# Nanobody variants against the citrate lyase acyl carrier protein

Target, the bacterial citrate lyase acyl carrier protein: MEERRITKIAKAGSVESNDILIMMSPGEGSLEVEIESVVYKQFGDSIRKVILDTLAEEGIKDAKVIAKDKGALDFTIRARVKTCIKRGIENEL

Starting nanobody (VHH): EVQLVESGGGLVQPGRSLTLSCAASGSSIEHSQMGWYRQAPGKQRELVAAIVDEDTVYADSVKGRFTISRDNAKNSIYLQMNSLRPEDTALYYCARYEFPRGAKAYWGQGTQVTVSS

Modelled complex:
Amino acid sequence: MEERRITKIAKAGSVESNDILIMMSPGEGSLEVEIESVVYKQFGDSIRKVILDTLAEEGIKDAKVIAKDKGALDFTIRARVKTCIKRGIENEL
Amino acid sequence: EVQLVESGGGLVQPGRSLTLSCAASGSSIEHSQMGWYRQAPGKQRELVAAIVDEDTVYADSVKGRFTISRDNAKNSIYLQMNSLRPEDTALYYCARYEFPRGAKAYWGQGTQVTVSS
């Protein structure tokens, strides 16, 4: 799989009910994922897995990710992470 | 209340295209979390495509062939299905979710897609 780099600060989603806000910035050589969630106790591991799986599918191995979740469905999490990646990748010459 | 009505299914030959429609009533679908699912005989229902605002996700098996879209003026979502394969044969459902973690889901009745020679 192609490796892609996050080169600028990006965000996708919102802090509204049933949504998740994904914020992403260039990493320091590894993936760092911080999660805040209104359902963290029950679903925190699941939310982390969806974020990590999506990052892996998109070829991202180096980024700082902050997620503020208000009960988003798995596909919403995936959609927001993908969009945030696109926004965080600069076009290469 | 929310109702979802799918249409556009049918019998088609492999390699052809179909467009599925899901018309919603009750309330605006703008900003809602909606998706297309399918269920083949003897298999579990699976997500095909989903849309939240402009953001979309697809099952690996349909990436590059299917496109989900939303038309807020018609309060509808669509699934453009190109390059259809026999493996795409299934009952296709539209779904709309409410509440954290989708605790309430609204489903349409389904529209059958059959891809056969």

The structures and binding outcomes described here were all computed, not measured. Residues are numbered sequentially along each chain, without an antibody numbering scheme.

The site centered on a target helix and the loop leading into it. Target Leu73 and Phe75 formed a hydrophobic patch, covered by binder Gln33, Leu47, Ala50, Val52 and Tyr97. Farther along the helix, target Arg78, Arg80 and Lys82 made a positively charged stretch near the binder's CDR2 loop. From CDR3, binder Arg101 reached target Val39, Phe43 and Asp74.

Each variant was built on the baseline, the best design up to that point, and compared with it.

## Valine 57 to aspartate

Changing valine 57 to aspartate in CDR2 gave a variant predicted to bind better. The valine had rested against target Arg78 and Ala79. Aspartate kept those contacts and added salt bridges to target Arg78 and Lys82, so matching the local positive charge probably explained the gain. This variant became the baseline.

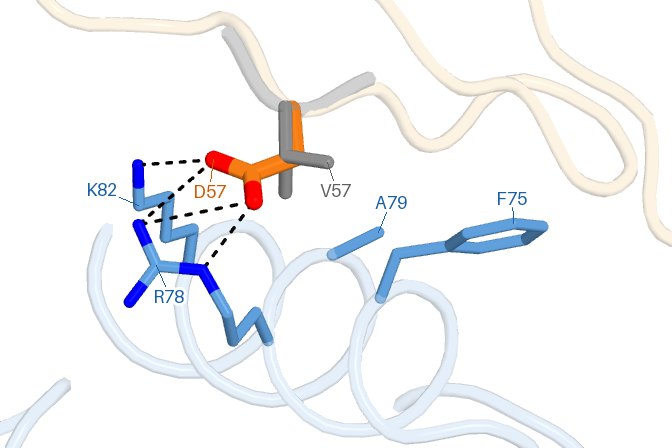
Valine 57 to aspartate, with the old side chain in gray, the new one in orange, and target Phe75, Arg78, Ala79 and Lys82 in blue. Only one of the repeated predictions is pictured each time, with dashes for its possible hydrogen bonds; some don't hold up in repeat predictions, and the text doesn't count them.

## Phenylalanine 99 to glycine

The calculation strongly favored phenylalanine 99 to glycine in CDR3, and the substitution was carried forward. Phenylalanine had only grazed target Asn18, and glycine made similarly faint contact with target Asn18 and Gly71. The contacts did not explain so large a gain. Glycine allows backbone angles that other residues resist, which may have helped the loop settle.

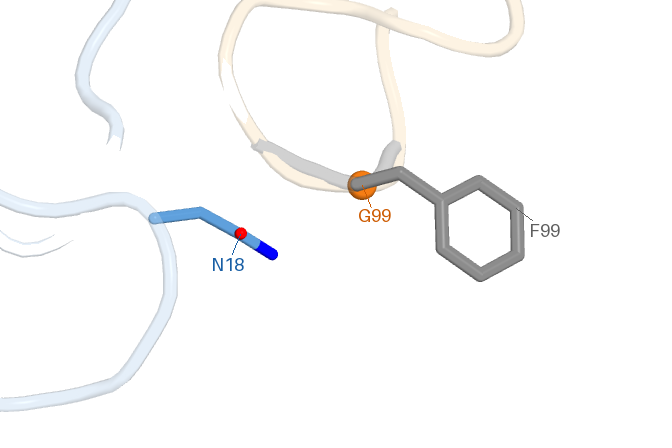
Phenylalanine 99 to glycine, beside target Asn18.

## Aspartate 55 to serine

With aspartate 55 changed to serine in CDR2, the nanobody was predicted to bind far worse, and the baseline stood. Serine still touched target Ala79 and hydrogen-bonded to target Thr83, but the salt bridge to target Arg80 gave way to a hydrogen bond. Binder Glu54 gained salt bridges to target Arg80 and Arg87 without rescuing the variant, suggesting that the exact placement of the negative charge mattered.

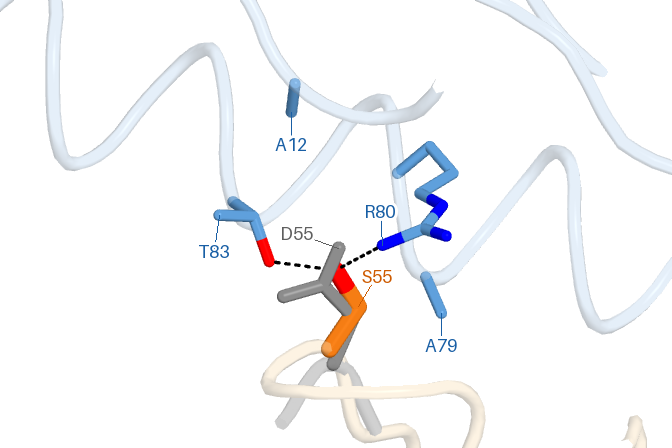
Aspartate 55 to serine, with target Ala79, Arg80 and Thr83.

## Arginine 101 to glutamine

Arginine 101 to glutamine, in CDR3, was strongly disfavored by the calculation and was dropped. Arginine had lain against target Val39, Phe43 and Gly71, hydrogen-bonded to the backbone of Ala72 and formed a salt bridge with Asp74. Glutamine retained only the Phe43 contact and a main-chain hydrogen bond to Gly71. Shorter and neutral, it apparently could replace neither arginine's reach nor its charge.

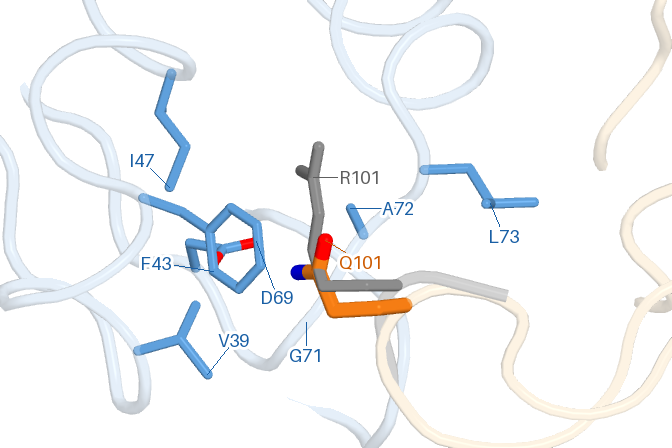
Arginine 101 to glutamine, among target Val39, Phe43, Gly71 and Ala72.

## Tyrosine 97 to isoleucine

The variant carrying tyrosine 97 to isoleucine in CDR3 was predicted to bind far worse and was set aside. The tyrosine had sat against target Leu73 and Phe75. The variant could not be placed reliably on the target, so its contacts were unknown. A short, branched side chain may have been a poor substitute for a flat ring on this patch.

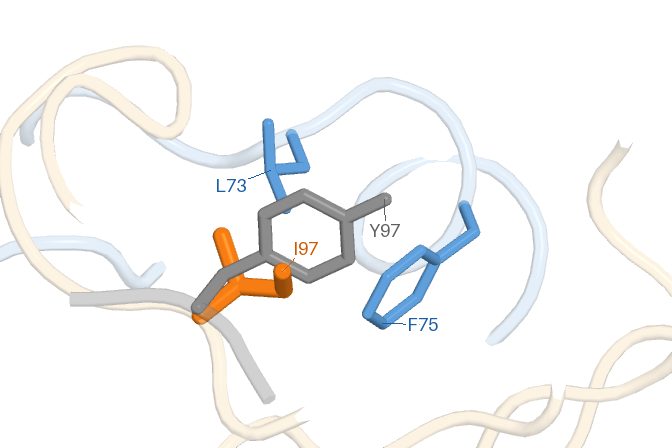
Tyrosine 97 to isoleucine, near target Leu73 and Phe75.

## Tyrosine 97 to phenylalanine and proline 100 to valine

Made together in CDR3, tyrosine 97 to phenylalanine and proline 100 to valine were favored by the calculation, and both entered the baseline. Phenylalanine preserved the packing against target Leu73 and Phe75, so the hydroxyl seemed dispensable. Proline had only brushed target Asn18 and Gly71, whereas valine made a backbone hydrogen bond to Asn18. Binder Gln33 meanwhile lost its bond to that residue's backbone. Neither substitution was tested alone, so the gain belonged to the pair.

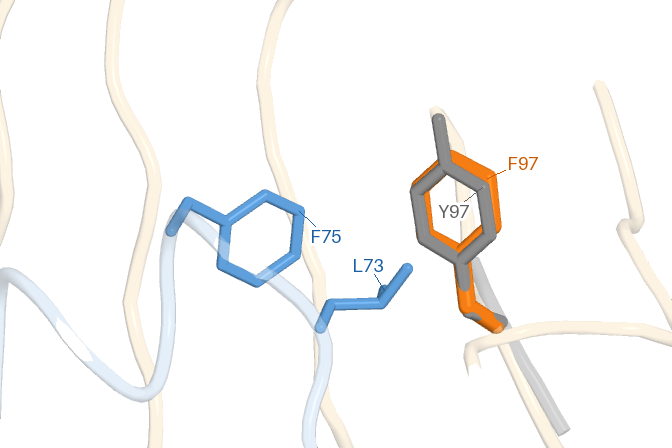
Tyrosine 97 to phenylalanine, near target Leu73 and Phe75.

## Arginine 101 to tyrosine

Predicted binding was far worse after changing arginine 101 to tyrosine, so arginine stayed. The ring maintained contact with target Val39, Phe43 and Gly71 and added a hydrogen bond to target Asp69. However, the salt bridge to target Asp74 and the bond to the Ala72 backbone disappeared, as they had with glutamine. Filling the space seemed insufficient without those polar interactions.

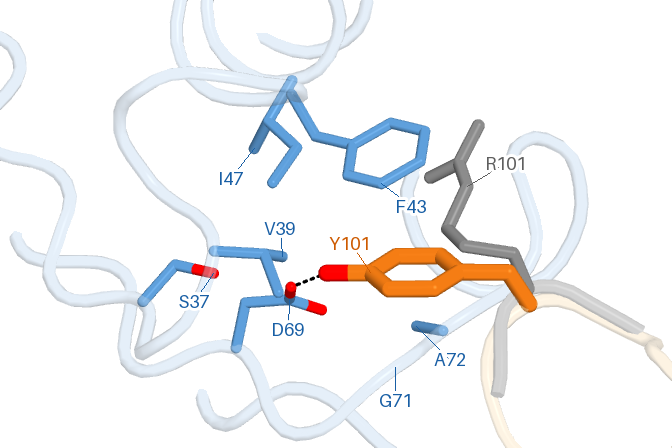
Arginine 101 to tyrosine, with target Val39, Phe43, Asp69, Gly71 and Ala72.

## Glycine 99 to lysine

The calculation heavily disfavored glycine 99 to lysine, and the baseline kept glycine. Lysine made a backbone hydrogen bond to target Asn18, which glycine had scarcely contacted. Elsewhere, binder Gln33 traded its hold on target Leu73 for a bond to the Asn18 backbone, and binder Arg101 lost contact with target Val39. Since phenylalanine had also fared much worse than glycine, a large side chain here may have distorted the loop's fit.

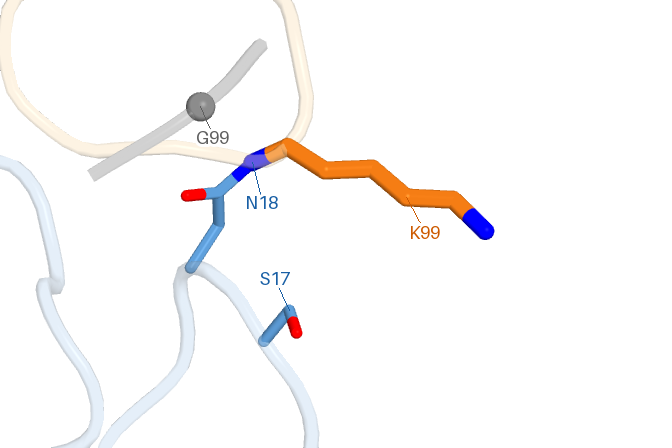
Glycine 99 to lysine, beside target Ser17 and Asn18.

## Valine 100 to arginine

Changing valine 100 to arginine left predicted binding about the same, and valine was retained. Arginine preserved the backbone hydrogen bond to target Asn18 and added packing against target Val38 and Gly71, while binder Arg101 lost contact with target Val39. An interaction made through the backbone can survive a change of side chain, which may explain the tolerance.

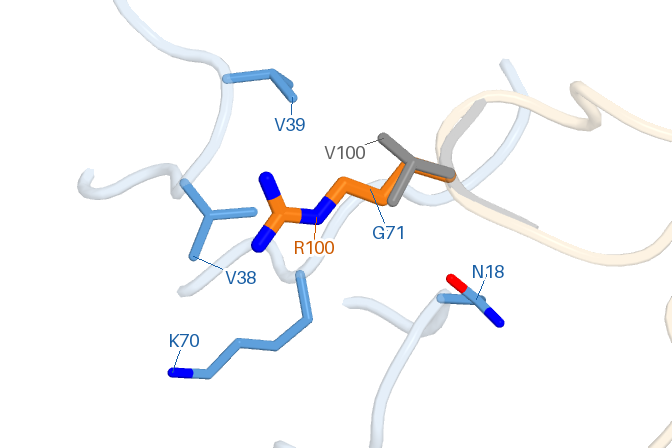
Valine 100 to arginine, with target Asn18, Val38, Val39 and Gly71.

## Aspartate 55 to tyrosine

Aspartate 55 to tyrosine produced a variant predicted to bind far worse, and it was not adopted. Tyrosine leaned on target Ala79 and Lys82 but gave up the salt bridge to Arg80 and the hydrogen bond to Thr83. Binder Leu47 also came away from target Phe75. A small and a large neutral residue had now both done poorly, pointing to the lost charge as the likely common cause.

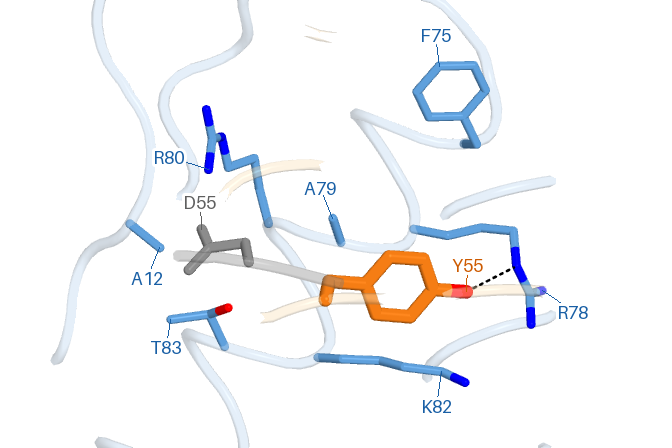
Aspartate 55 to tyrosine, with target Ala79, Arg80, Lys82 and Thr83.

## Aspartate 57 to tyrosine

The substitution of aspartate 57 to tyrosine was disfavored by the calculation, leaving the baseline unchanged. Tyrosine still lay against target Arg78 but could not form the salt bridges to Arg78 and Lys82. Like the original valine, it offered packing without charge, which supported the inference that this position preferred an acid.

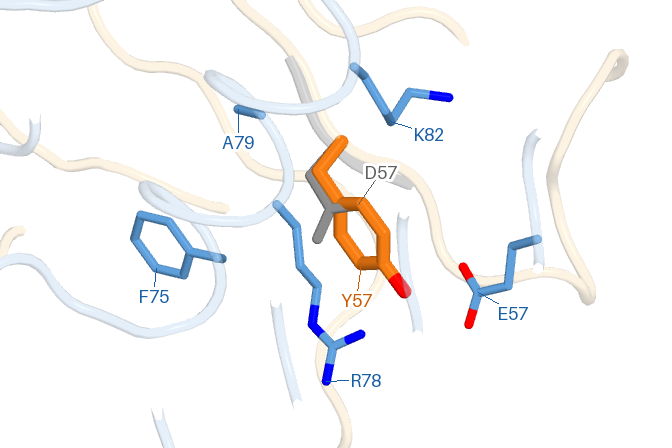
Aspartate 57 to tyrosine, near target Phe75, Arg78, Ala79 and Lys82.

## Glutamine 33 to leucine and methionine 34 to isoleucine

Combining glutamine 33 to leucine with methionine 34 to isoleucine in CDR1 made predicted binding far worse, and neither was kept. Glutamine had touched target Leu73 and Phe75 while hydrogen-bonding to Thr76 and the Leu73 backbone. Methionine had made only marginal contact with Phe75. No dependable binding arrangement emerged for the variant. Leucine's side chain cannot make those hydrogen bonds, but the change at position 34 could also have contributed.

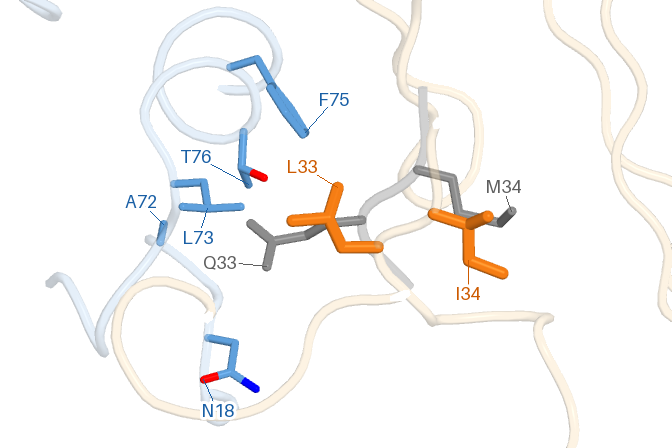
Glutamine 33 to leucine and methionine 34 to isoleucine, with target Asn18, Leu73, Phe75 and Thr76.

## Glycine 102 to histidine

Glycine 102 to histidine, in CDR3, was predicted to bind far worse and was discarded. Glycine had just skimmed target Gly71 and Leu73. Histidine packed against Leu73, and a hydrogen bond from binder Gln33 moved from the backbone of target Leu73 to that of Asn18. These modest shifts did not account for the size of the loss, though crowding or reduced loop flexibility might have.

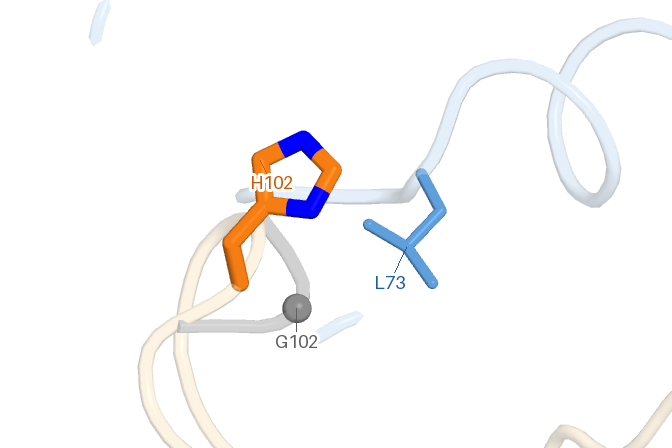
Glycine 102 to histidine, beside target Leu73.

## Alanine 50 to leucine

The calculation strongly disfavored alanine 50 to leucine in CDR2, so alanine remained. Both residues contacted target Phe75. With leucine, binder Gln33 again switched its hydrogen bond from target Leu73 to Asn18, and binder Arg101 parted from target Val39. Extra bulk against Phe75 may have nudged the whole nanobody out of position.

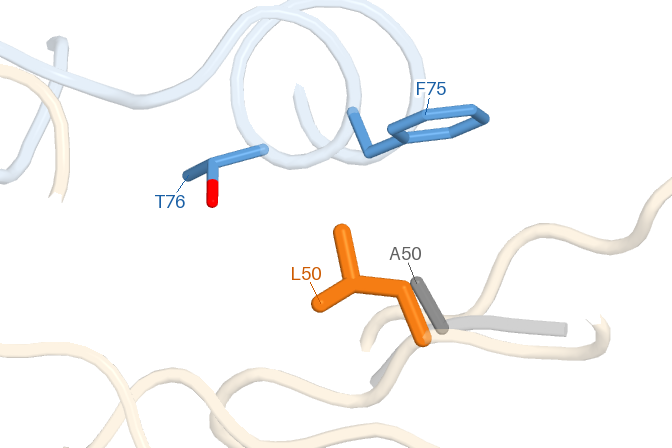
Alanine 50 to leucine, with target Phe75 and Thr76.

## Glutamine 33 to phenylalanine and alanine 50 to valine

A variant pairing glutamine 33 to phenylalanine with alanine 50 to valine was predicted to bind far worse and was not carried forward. Phenylalanine touched target Asn18, Asp19, Phe75 and Thr76 but lacked glutamine's hydrogen bonds to Leu73 and Thr76. Valine, like alanine, met target Phe75. Lost hydrogen bonds, added bulk at either position, or both could have been responsible.

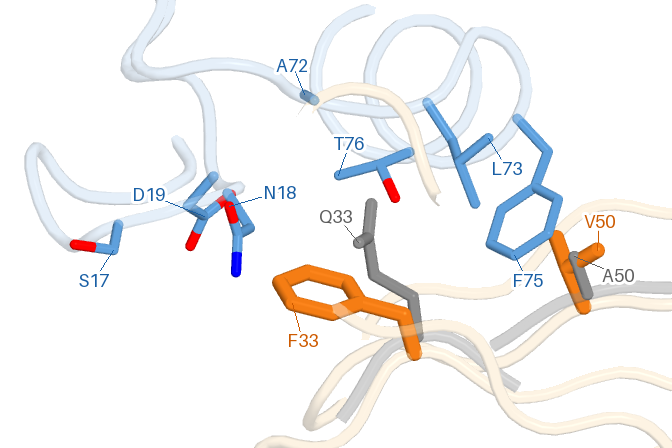
Glutamine 33 to phenylalanine and alanine 50 to valine, with target Asn18, Asp19, Leu73, Phe75 and Thr76.

## Arginine 101 to threonine

Arginine 101 to threonine was heavily disfavored by the calculation, and the baseline held. Threonine kept the packing against target Phe43 and Gly71 and the main-chain bond to Gly71, but no longer engaged Val39, Ala72 or Asp74. Every replacement tried here had lost the Ala72 and Asp74 interactions, making them the likeliest source of arginine's advantage.

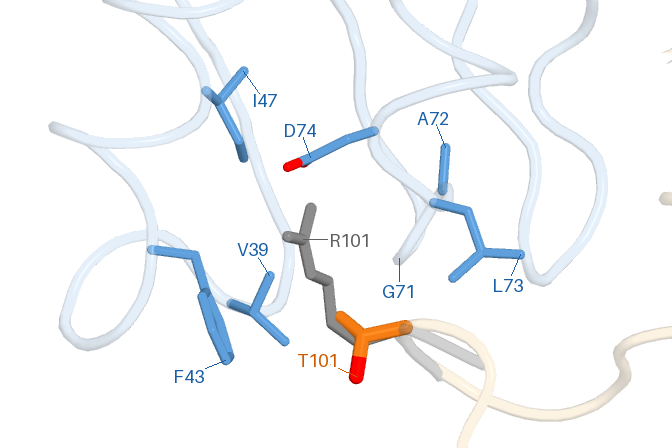
Arginine 101 to threonine, among target Val39, Phe43, Gly71, Ala72 and Asp74.

## The final design

Sequence of the best design: EVQLVESGGGLVQPGRSLTLSCAASGSSIEHSQMGWYRQAPGKQRELVAAIVDEDTDYADSVKGRFTISRDNAKNSIYLQMNSLRPEDTALYYCARFEGVRGAKAYWGQGTQVTVSS

It carried valine 57 to aspartate, tyrosine 97 to phenylalanine, phenylalanine 99 to glycine and proline 100 to valine. It was predicted to bind far better than the starting nanobody, and its interface was modelled with confidence. In the framework, binder Lys63 formed a salt bridge with target Glu57. Some like charges also lay close together: binder Asp53, Asp60 and Lys63 sat near target Asp19, Glu57 and Lys82, respectively.

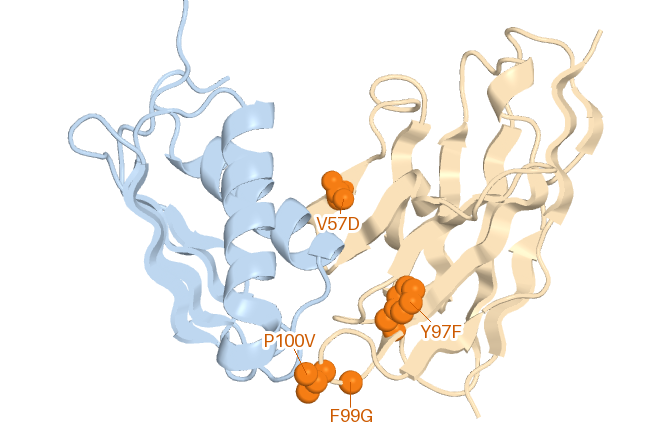
The final complex, with the target in pale blue, the binder in pale orange and the side chains that differ from the start as orange spheres.

## What this target wants from a binder

The predictions favored charges matched to specific partners. That meant aspartate at binder position 55 facing target Arg80, aspartate at 57 facing target Arg78 and Lys82, and arginine at 101 reaching target Asp74 and the Ala72 backbone.

Around target Leu73 and Phe75, they favored an aromatic ring at binder position 97 and a small alanine at 50. A hydrogen-bonding glutamine at 33 also appeared useful, although it was only ever replaced alongside another residue. In CDR3, glycine was preferred at 99 and 102, while position 100 accepted valine or arginine about equally.

The changes to avoid, according to the predictions, were neutral replacements at binder positions 55, 57 and 101, loss of the ring at 97, and added bulk at 50, 99 or 102, even when the larger residue made new contacts.